The target is a limonene-1,2-epoxide hydrolase domain-containing protein from Mycobacteriaceae.

Target sequence: MKPIEGIDGIRAIFRAFLDAFSYAKLDVVTLAAEPGLVLAERIDYFTMNDGRKVELPVTGVFVVKNGEITRFTDYFDLADFERQSGFKL

Starting minibinder sequence: MIGLLLGGVVNAKVSSKEEAEEAIKKEFKEVDDDIVVSPDLEGEIPFDDDTSLYVYLVTLEVDGNTFQLLVLVPVEN

The two are predicted to dock like this:
């Protein structure tokens, strides 16, 4: 998994949203950091294009070196996402 | 497994909140001029003596649809 940077990275994220979701909201529950590390616990709310609603706890990890984010990883329950969304990842 | 990443990074050399928000808007406007971009600062996290990480909850509005992303921007002190 690689950090998304610049216009091509942002465009890819946005296109994936449009292909999968008609709505996405993030509720940041906890934001914590130490040198070189940022943790963001959130609850993500999606509406799928067929109208299904998904509520998904996600924890994101950002690794920072030399003032730049070098790794970005989301942790979540894959089976729960697939059950709620109808998607297979 | 990471197609669900609702986050991104804007690595621009910026030194203020205003510059960080402008960098975020610029990235999305280059994708589509019609996107309404609303960055809301959720937190400022110290990284070192020279850099803080700004965490933005960015709301995007396109054709009546609403999407949110977390975007991190390193900001020089």
């Amino acid at each position: 998994m690689k950090p998304i940077e610049g216009i091509d990275g942002i465009r890819a994220i946005f296109r994936a949203f449009l292909d999968a979701f008609s709505y996405a909201k993030l509720d940041v529950v906890t934001l914590a950091a130490e040198p070189g590390l940022v943790l963001a616990e959130r609850i993500d709310y999606f509406t799928m294009n067929d109208g299904r609603k998904v509520e998904l706890p996600v924890t994101g990890v950002f690794v920072v070196k030399n003032g730049e984010i070098t790794r970005f990883t989301d942790y979540f329950d894959l089976a729960d996402f697939e059950r709620q969304s109808g998607f297979k990842l | 497994m990471i197609g669900l990443l609702l986050g991104g990074v804007v690595n621009a050399k910026v030194s203020s909140k205003e510059e960080a928000e402008e960098a975020i808007k610029k990235e999305f406007k280059e994708v589509d001029d019609d996107i309404v971009v609303s960055p809301d600062l959720e937190g400022e996290i110290p990284f070192d003596d020279d850099t803080s990480l700004y965490v933005y909850l960015v709301t995007l509005e396109v054709d009546g649809n609403t999407f949110q992303l977390l975007v991190l921007v390193p900001v020089e002190n």

All structures and outcomes here are computed rather than measured, with each design judged at its predicted interface.

## Candidate 1

The binder edits L4V and V31K leave predicted affinity about the same, so the starting design remains the running best. Loop residue 4, which only grazed target D74, now packs against target I4, I13 and F72. In the helix, lysine gives up valine's contacts with target R11 and F14, possibly cancelling that gain.

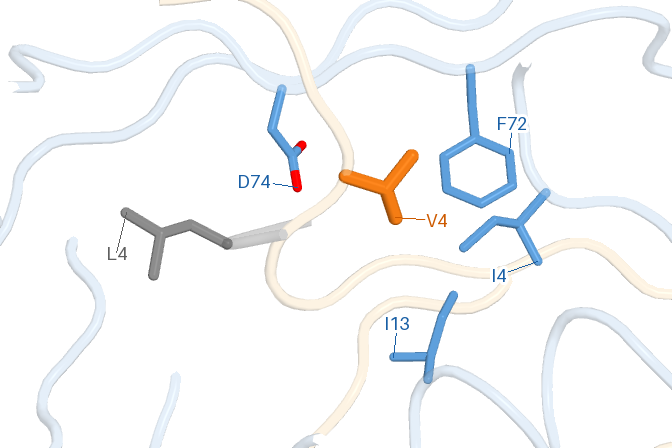
L4V near target I4, I13, F72 and D74, with the old side chain overlaid in gray, the new one orange and target residues blue. These views use one predicted model apiece and draw its polar contacts as dashes; some don't hold up in repeat predictions, and the text doesn't count them.

## Candidate 2

L6W with Q68S is predicted to impair binding, and both are dropped. In the running best, loop residue L6 rests against target L26, D44 and F46, while strand residue Q68 hydrogen-bonds to the backbone of target A24 and L26. Tryptophan may be too bulky, but the candidate cannot be placed reliably, so the cause is uncertain.

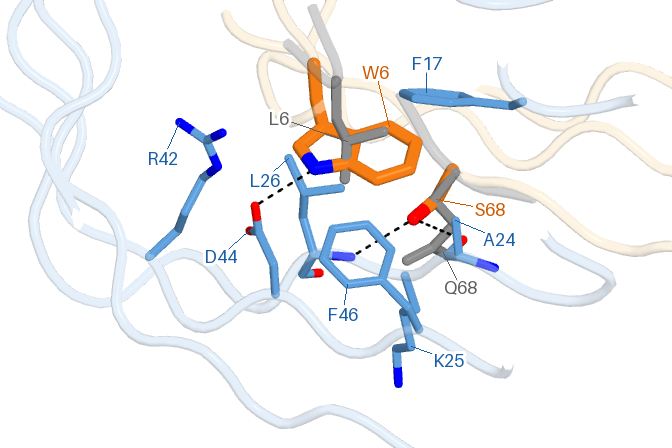
L6W and Q68S with target A24, L26, D44 and F46.

## Candidate 3

L57Q and L70D make little difference to predicted affinity and are not kept. Binder position 57 loses a marginal contact with target L26. The aspartate hydrogen-bonds to the backbone of target V28 but lies near the like-charged target D27. The binder also shifts, exchanging several other contacts.

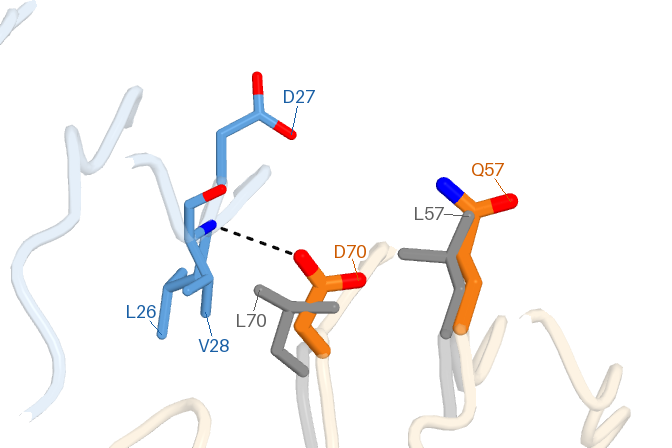
L57Q and L70D beside target L26, D27 and V28.

## Candidate 4

With G7L and L70N, predicted affinity is similar and the running best stands. Leucine at strand position 7 reaches target R42 and F62, and asparagine retains the contact with target V28. The binder shifts and loses packing on target L31 and A33, which may offset the additions.

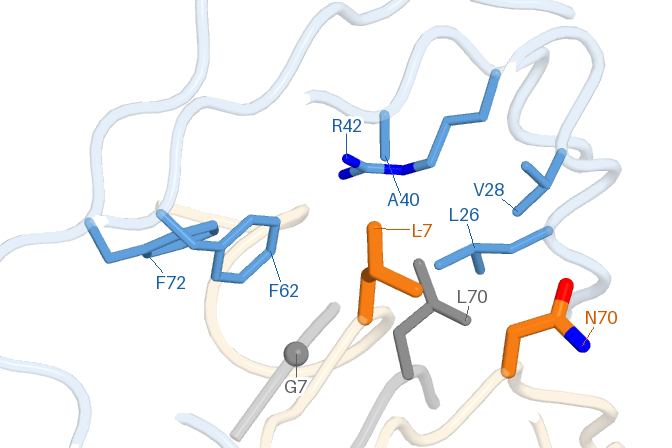
G7L and L70N with target V28, R42 and F62.

## Candidate 5

Q68W and L72A are expected to reduce affinity greatly and are discarded. Alanine shortens a strand side chain that packed against target F62 and I69, while tryptophan adds bulk where the binder pairs with target A24. Either could be costly, but no dependable bound arrangement emerges to distinguish them.

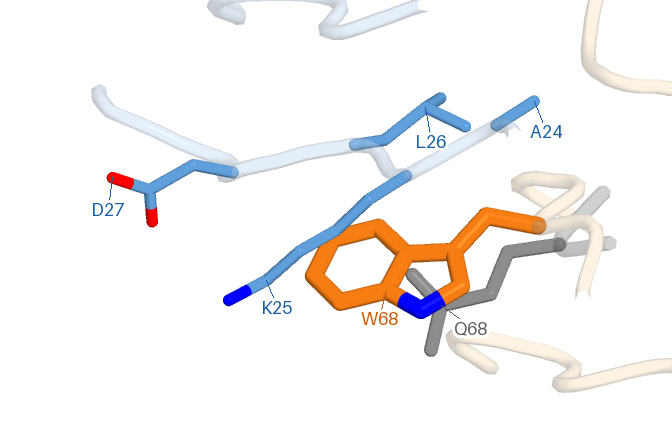
Q68W beside target A24, K25, L26 and D27.

## Candidate 6

T66E plus Q68N has no clear effect on predicted binding and is set aside. Packing on target Y23 and the hydrogen bond to target L26 disappear as the binder shifts. Both positions keep their backbone hydrogen bonds to target A24, suggesting that this strand pairing tolerates some polar replacements.

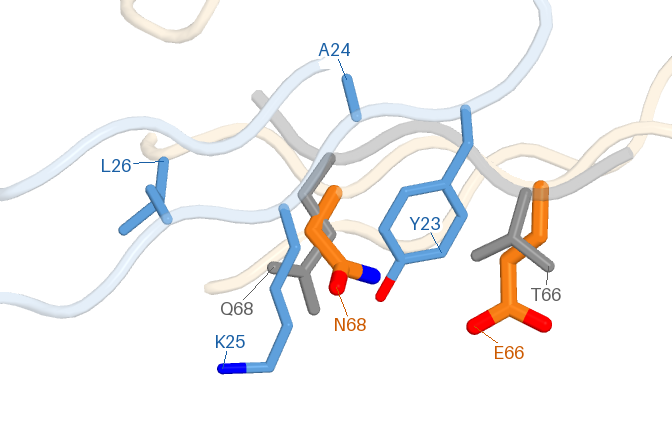
T66E and Q68N along target Y23, A24, K25 and L26.

## Candidate 7

With L4F and Q68E, predicted affinity increases, giving a new running best. Position 4 trades a glancing contact with target D74 for one with target L89. Glutamate keeps glutamine's contacts, and its charge may suit the adjacent target K25. Elsewhere, binder L5 reaches target V58 and binder D32 forms a salt bridge with target R15. Neither edit can be credited alone.

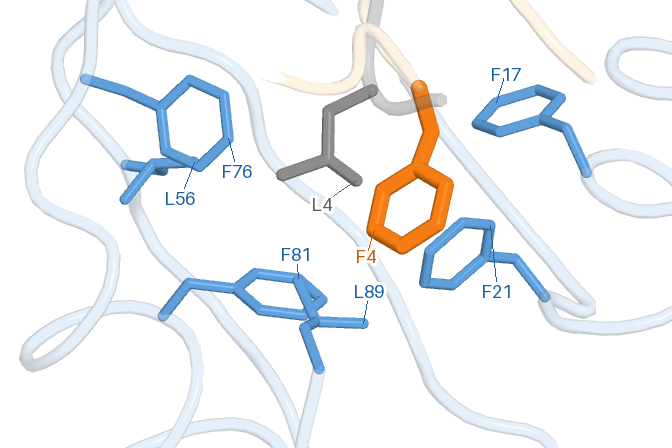
L4F among target F17, F21, F76, F81 and L89.

## Candidate 8

D32N and F67M are predicted to impair binding and are not retained. Neutral asparagine loses the salt bridge to target R15. Methionine keeps target F17 and A24 and adds F14, but gives up the ring's contacts with target L18, F21 and S22. Both lost charge and reduced packing may contribute.

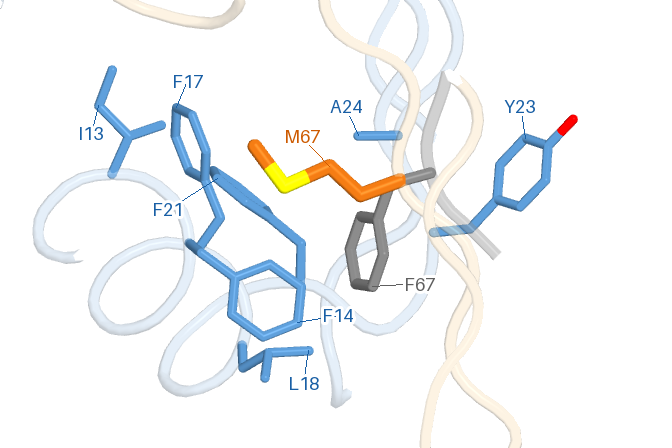
F67M near target F14, F17, L18, F21 and A24.

## Candidate 9

E27Y with L60R is expected to reduce affinity, leaving the running best unchanged. Tyrosine replaces the helix's salt bridge to target R11 with packing on target I7 and I10. Arginine loses leucine's contact with target F14, a nonpolar surface that probably suits a charged group poorly.

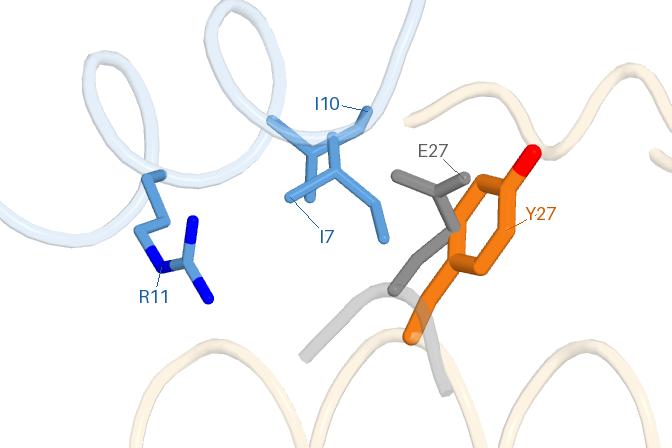
E27Y beside target I7, I10 and R11.

## Candidate 10

After F4V and V62I, predicted affinity is essentially level, and neither is adopted. Valine packs against target I4, I13 and F72, as in candidate 1, while isoleucine only brushes target L18. Loss of the salt bridge to target R15 may balance the added packing.

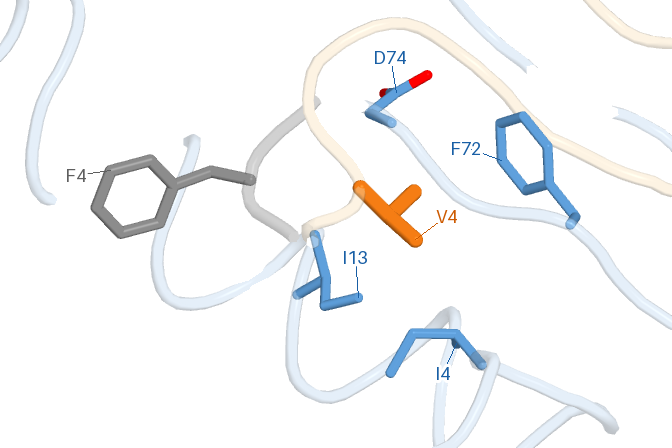
F4V with target I4, I13, F72 and D74.

## Candidate 11

L6Y and N65M decrease predicted affinity and are dropped. Tyrosine keeps leucine's contacts with target F17, L26 and D44 but loses target A24, K25 and F46, and neighbouring binder L5 also loses packing. Position 65 still touches target S22, so a poorer loop fit is the likelier cause.

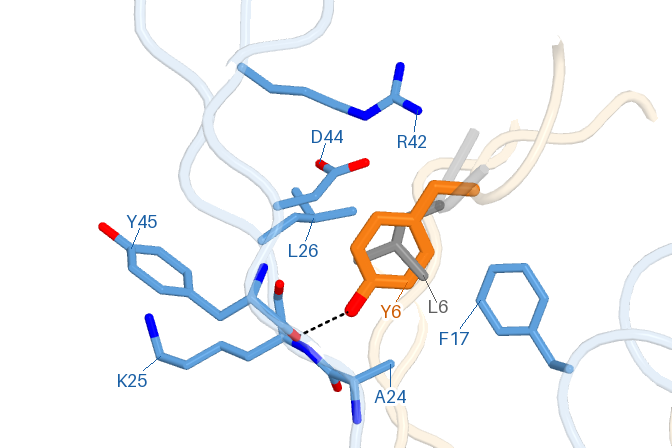
L6Y among target F17, A24, K25, L26 and D44.

## Candidate 12

L5P and V9A are expected to enhance affinity, and both enter the running best. Proline keeps target V58 and F76 and adds target F46 and D74. The smaller alanine lets go of target F72 but still meets target F62 and I69. Closer loop packing may help, although the edits are not tested separately.

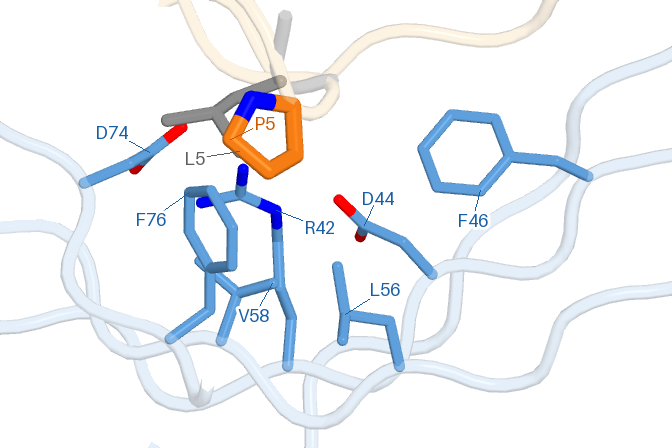
L5P near target F46, V58, D74 and F76.

## Candidate 13

E27Q and P74Q are predicted to impair binding, so neither is kept. Position 27 loses only a faint contact with target I7. At position 74, glutamine touches target G67 in place of proline's packing on target E68 and I69, perhaps loosening this end of the strand. Helix contacts with target R11 and R15 also disappear.

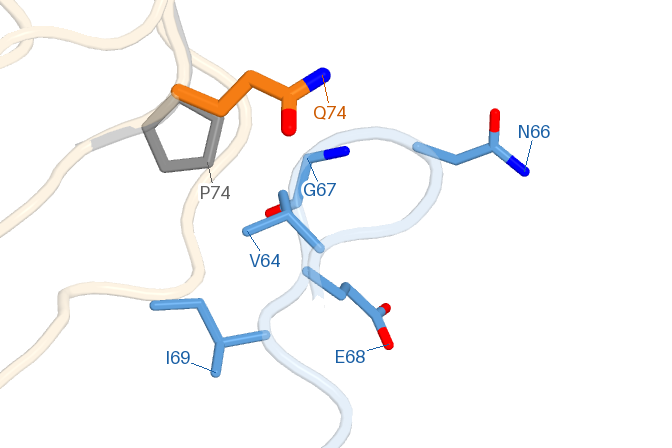
P74Q beside target G67, E68 and I69.

## Candidate 14

With G7T and N65T, predicted affinity decreases sharply, and the pair is rejected. Threonine 7 packs against target F62 and hydrogen-bonds to target D74, where glycine made little contact, while position 65 stays on target S22. Other contacts come and go without explaining so large a decline.

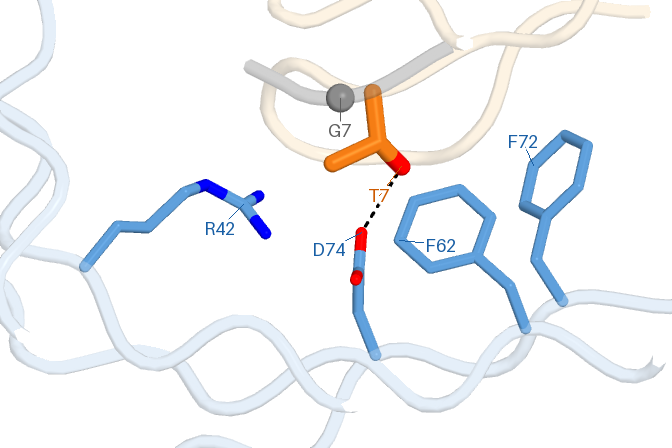
G7T with target R42, F62, F72 and D74.

## Candidate 15

P5F and G7A leave predicted binding much as it was and are not carried forward. Phenylalanine keeps target F46 and F76 and swaps target V58 and D74 for L56 and F81. Alanine meets target F72. This largely hydrophobic site appears to accept more than one shape.

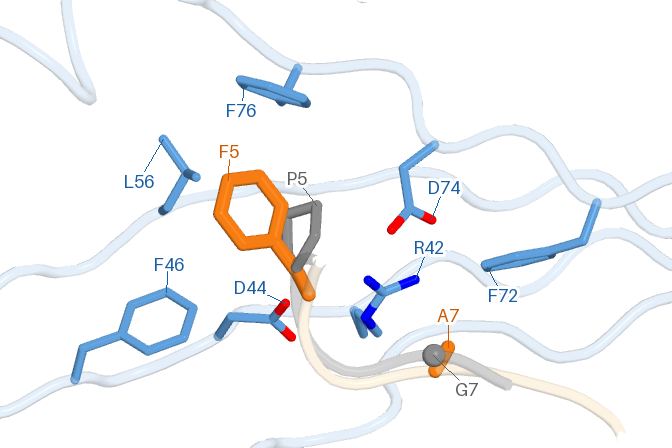
P5F and G7A among target F46, L56, F72 and F76.

## Candidate 16

F67H with L72F is expected to reduce affinity and is discarded. Histidine gains a hydrogen bond to the backbone of target F21 but loses packing on target F17, S22 and Y23. Position 72 keeps target F62 and exchanges target V38 for L31. As in candidate 8, the broad nonpolar face of binder F67 may be hard to replace.

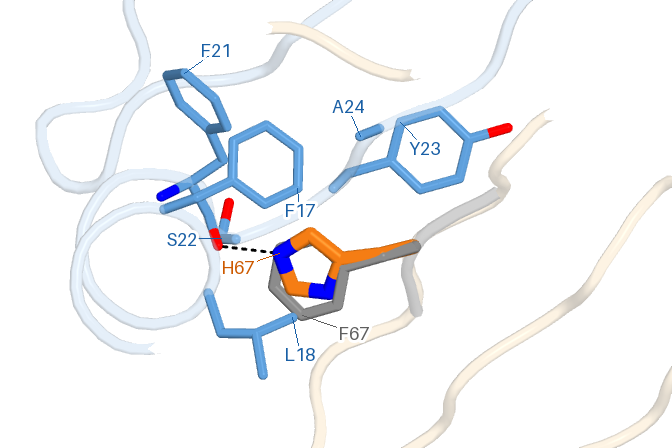
F67H near target F17, L18, F21, S22 and Y23.

## Candidate 17

P5L and G7A produce no appreciable change in predicted affinity, and the running best stays. The restored leucine retains only target D74, while alanine touches target R42. New helix salt bridges to target R11 may compensate. The result cautions against crediting proline alone for candidate 12.

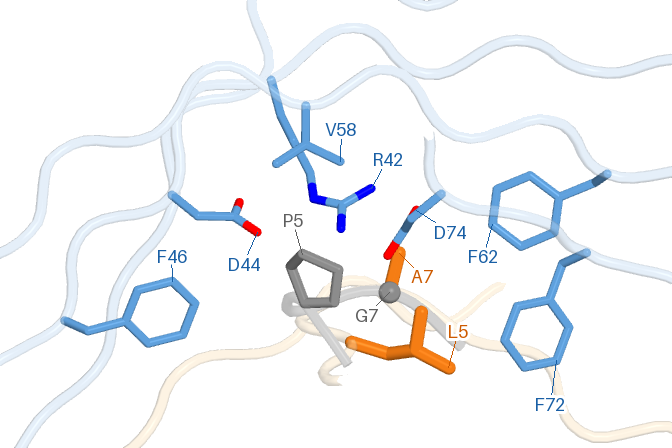
P5L and G7A with target R42, F46, V58 and D74.

## Candidate 18

F47M and N65K are predicted to improve binding and join the running best. Methionine keeps target G36 and V64 and trades target P35 for V38, while binder L53 gains target V38 and I69. A flexible side chain may let these strands settle more closely. Lysine simply preserves the contact with target S22, and each edit's share is unresolved.

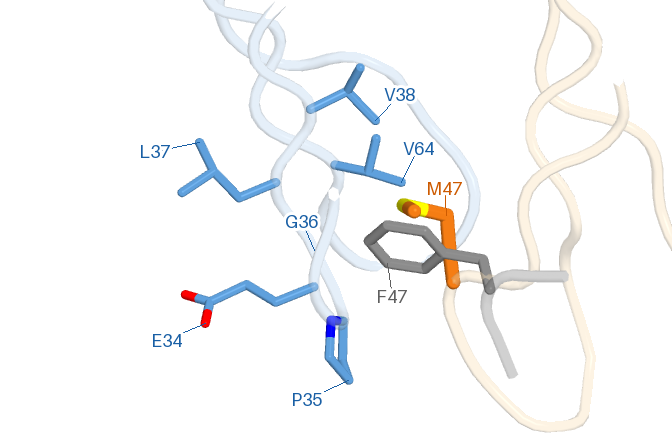
F47M beside target P35, G36, V38 and V64.

## Candidate 19

L6H and A9F decrease predicted affinity and are not adopted. Histidine hydrogen-bonds to target D44, as leucine's backbone did, but loses target F17 and K25. Phenylalanine keeps target I69 and adds target F72. A polar ring may fit position 6 poorly, though bulk at position 9 could also matter.

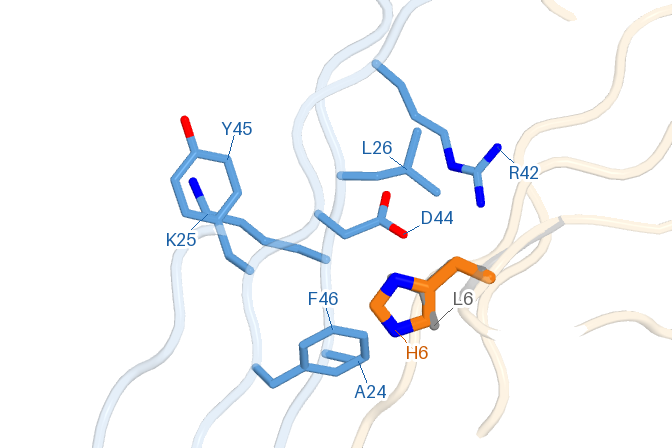
L6H among target A24, K25, L26, D44 and F46.

## Final design and target preferences

The overall best is candidate 18, which carries L4F, L5P, V9A, F47M, N65K and Q68E. Its interface is confidently modelled, and its predicted binding is far better than the starting design's.

Final sequence: MIGFPLGGAVNAKVSSKEEAEEAIKKEFKEVDDDIVVSPDLEGEIPMDDDTSLYVYLVTLEVDGKTFELLVLVPVEN

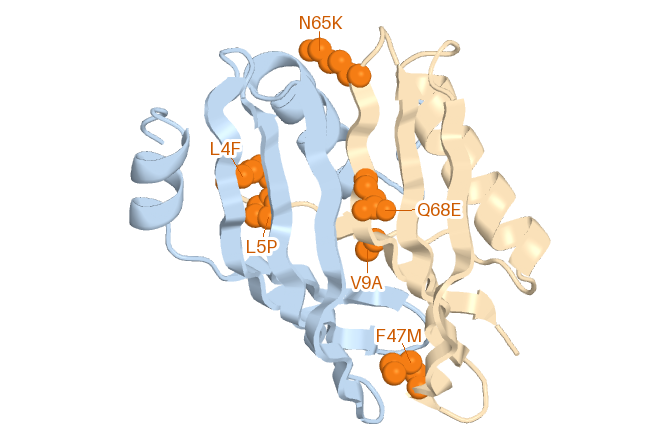
The final complex, with the target pale blue, the binder pale orange and side chains that differ from the start as orange spheres.

The predictions favor a hydrophobic loop at binder positions 4 to 6. In the final model, F4 lies among target F17, F21, F46, F76, F81 and L89, although valine was tolerated earlier. Position 5 accepts several nonpolar shapes, whereas position 6 appears to prefer leucine.

They also favor a strand whose positions 66 and 68 pair with the backbone of target A24, with phenylalanine at 67 and a polar residue such as glutamate at 68. Nonpolar binder I45, M47, L53 and L72 surround target V38, binder A9 and P74 meet target I69, and binder V31 and L60 cover target F14. Salt bridges link binder E30 to target R11 and binder K13 to target E68.

The predictions argue against aromatic rings at binder position 6, threonine at 7, arginine at 60, methionine or histidine at 67, tryptophan at 68, alanine at 72 and glutamine at 74. Each was tried alongside a second edit, so these cautions remain inferences.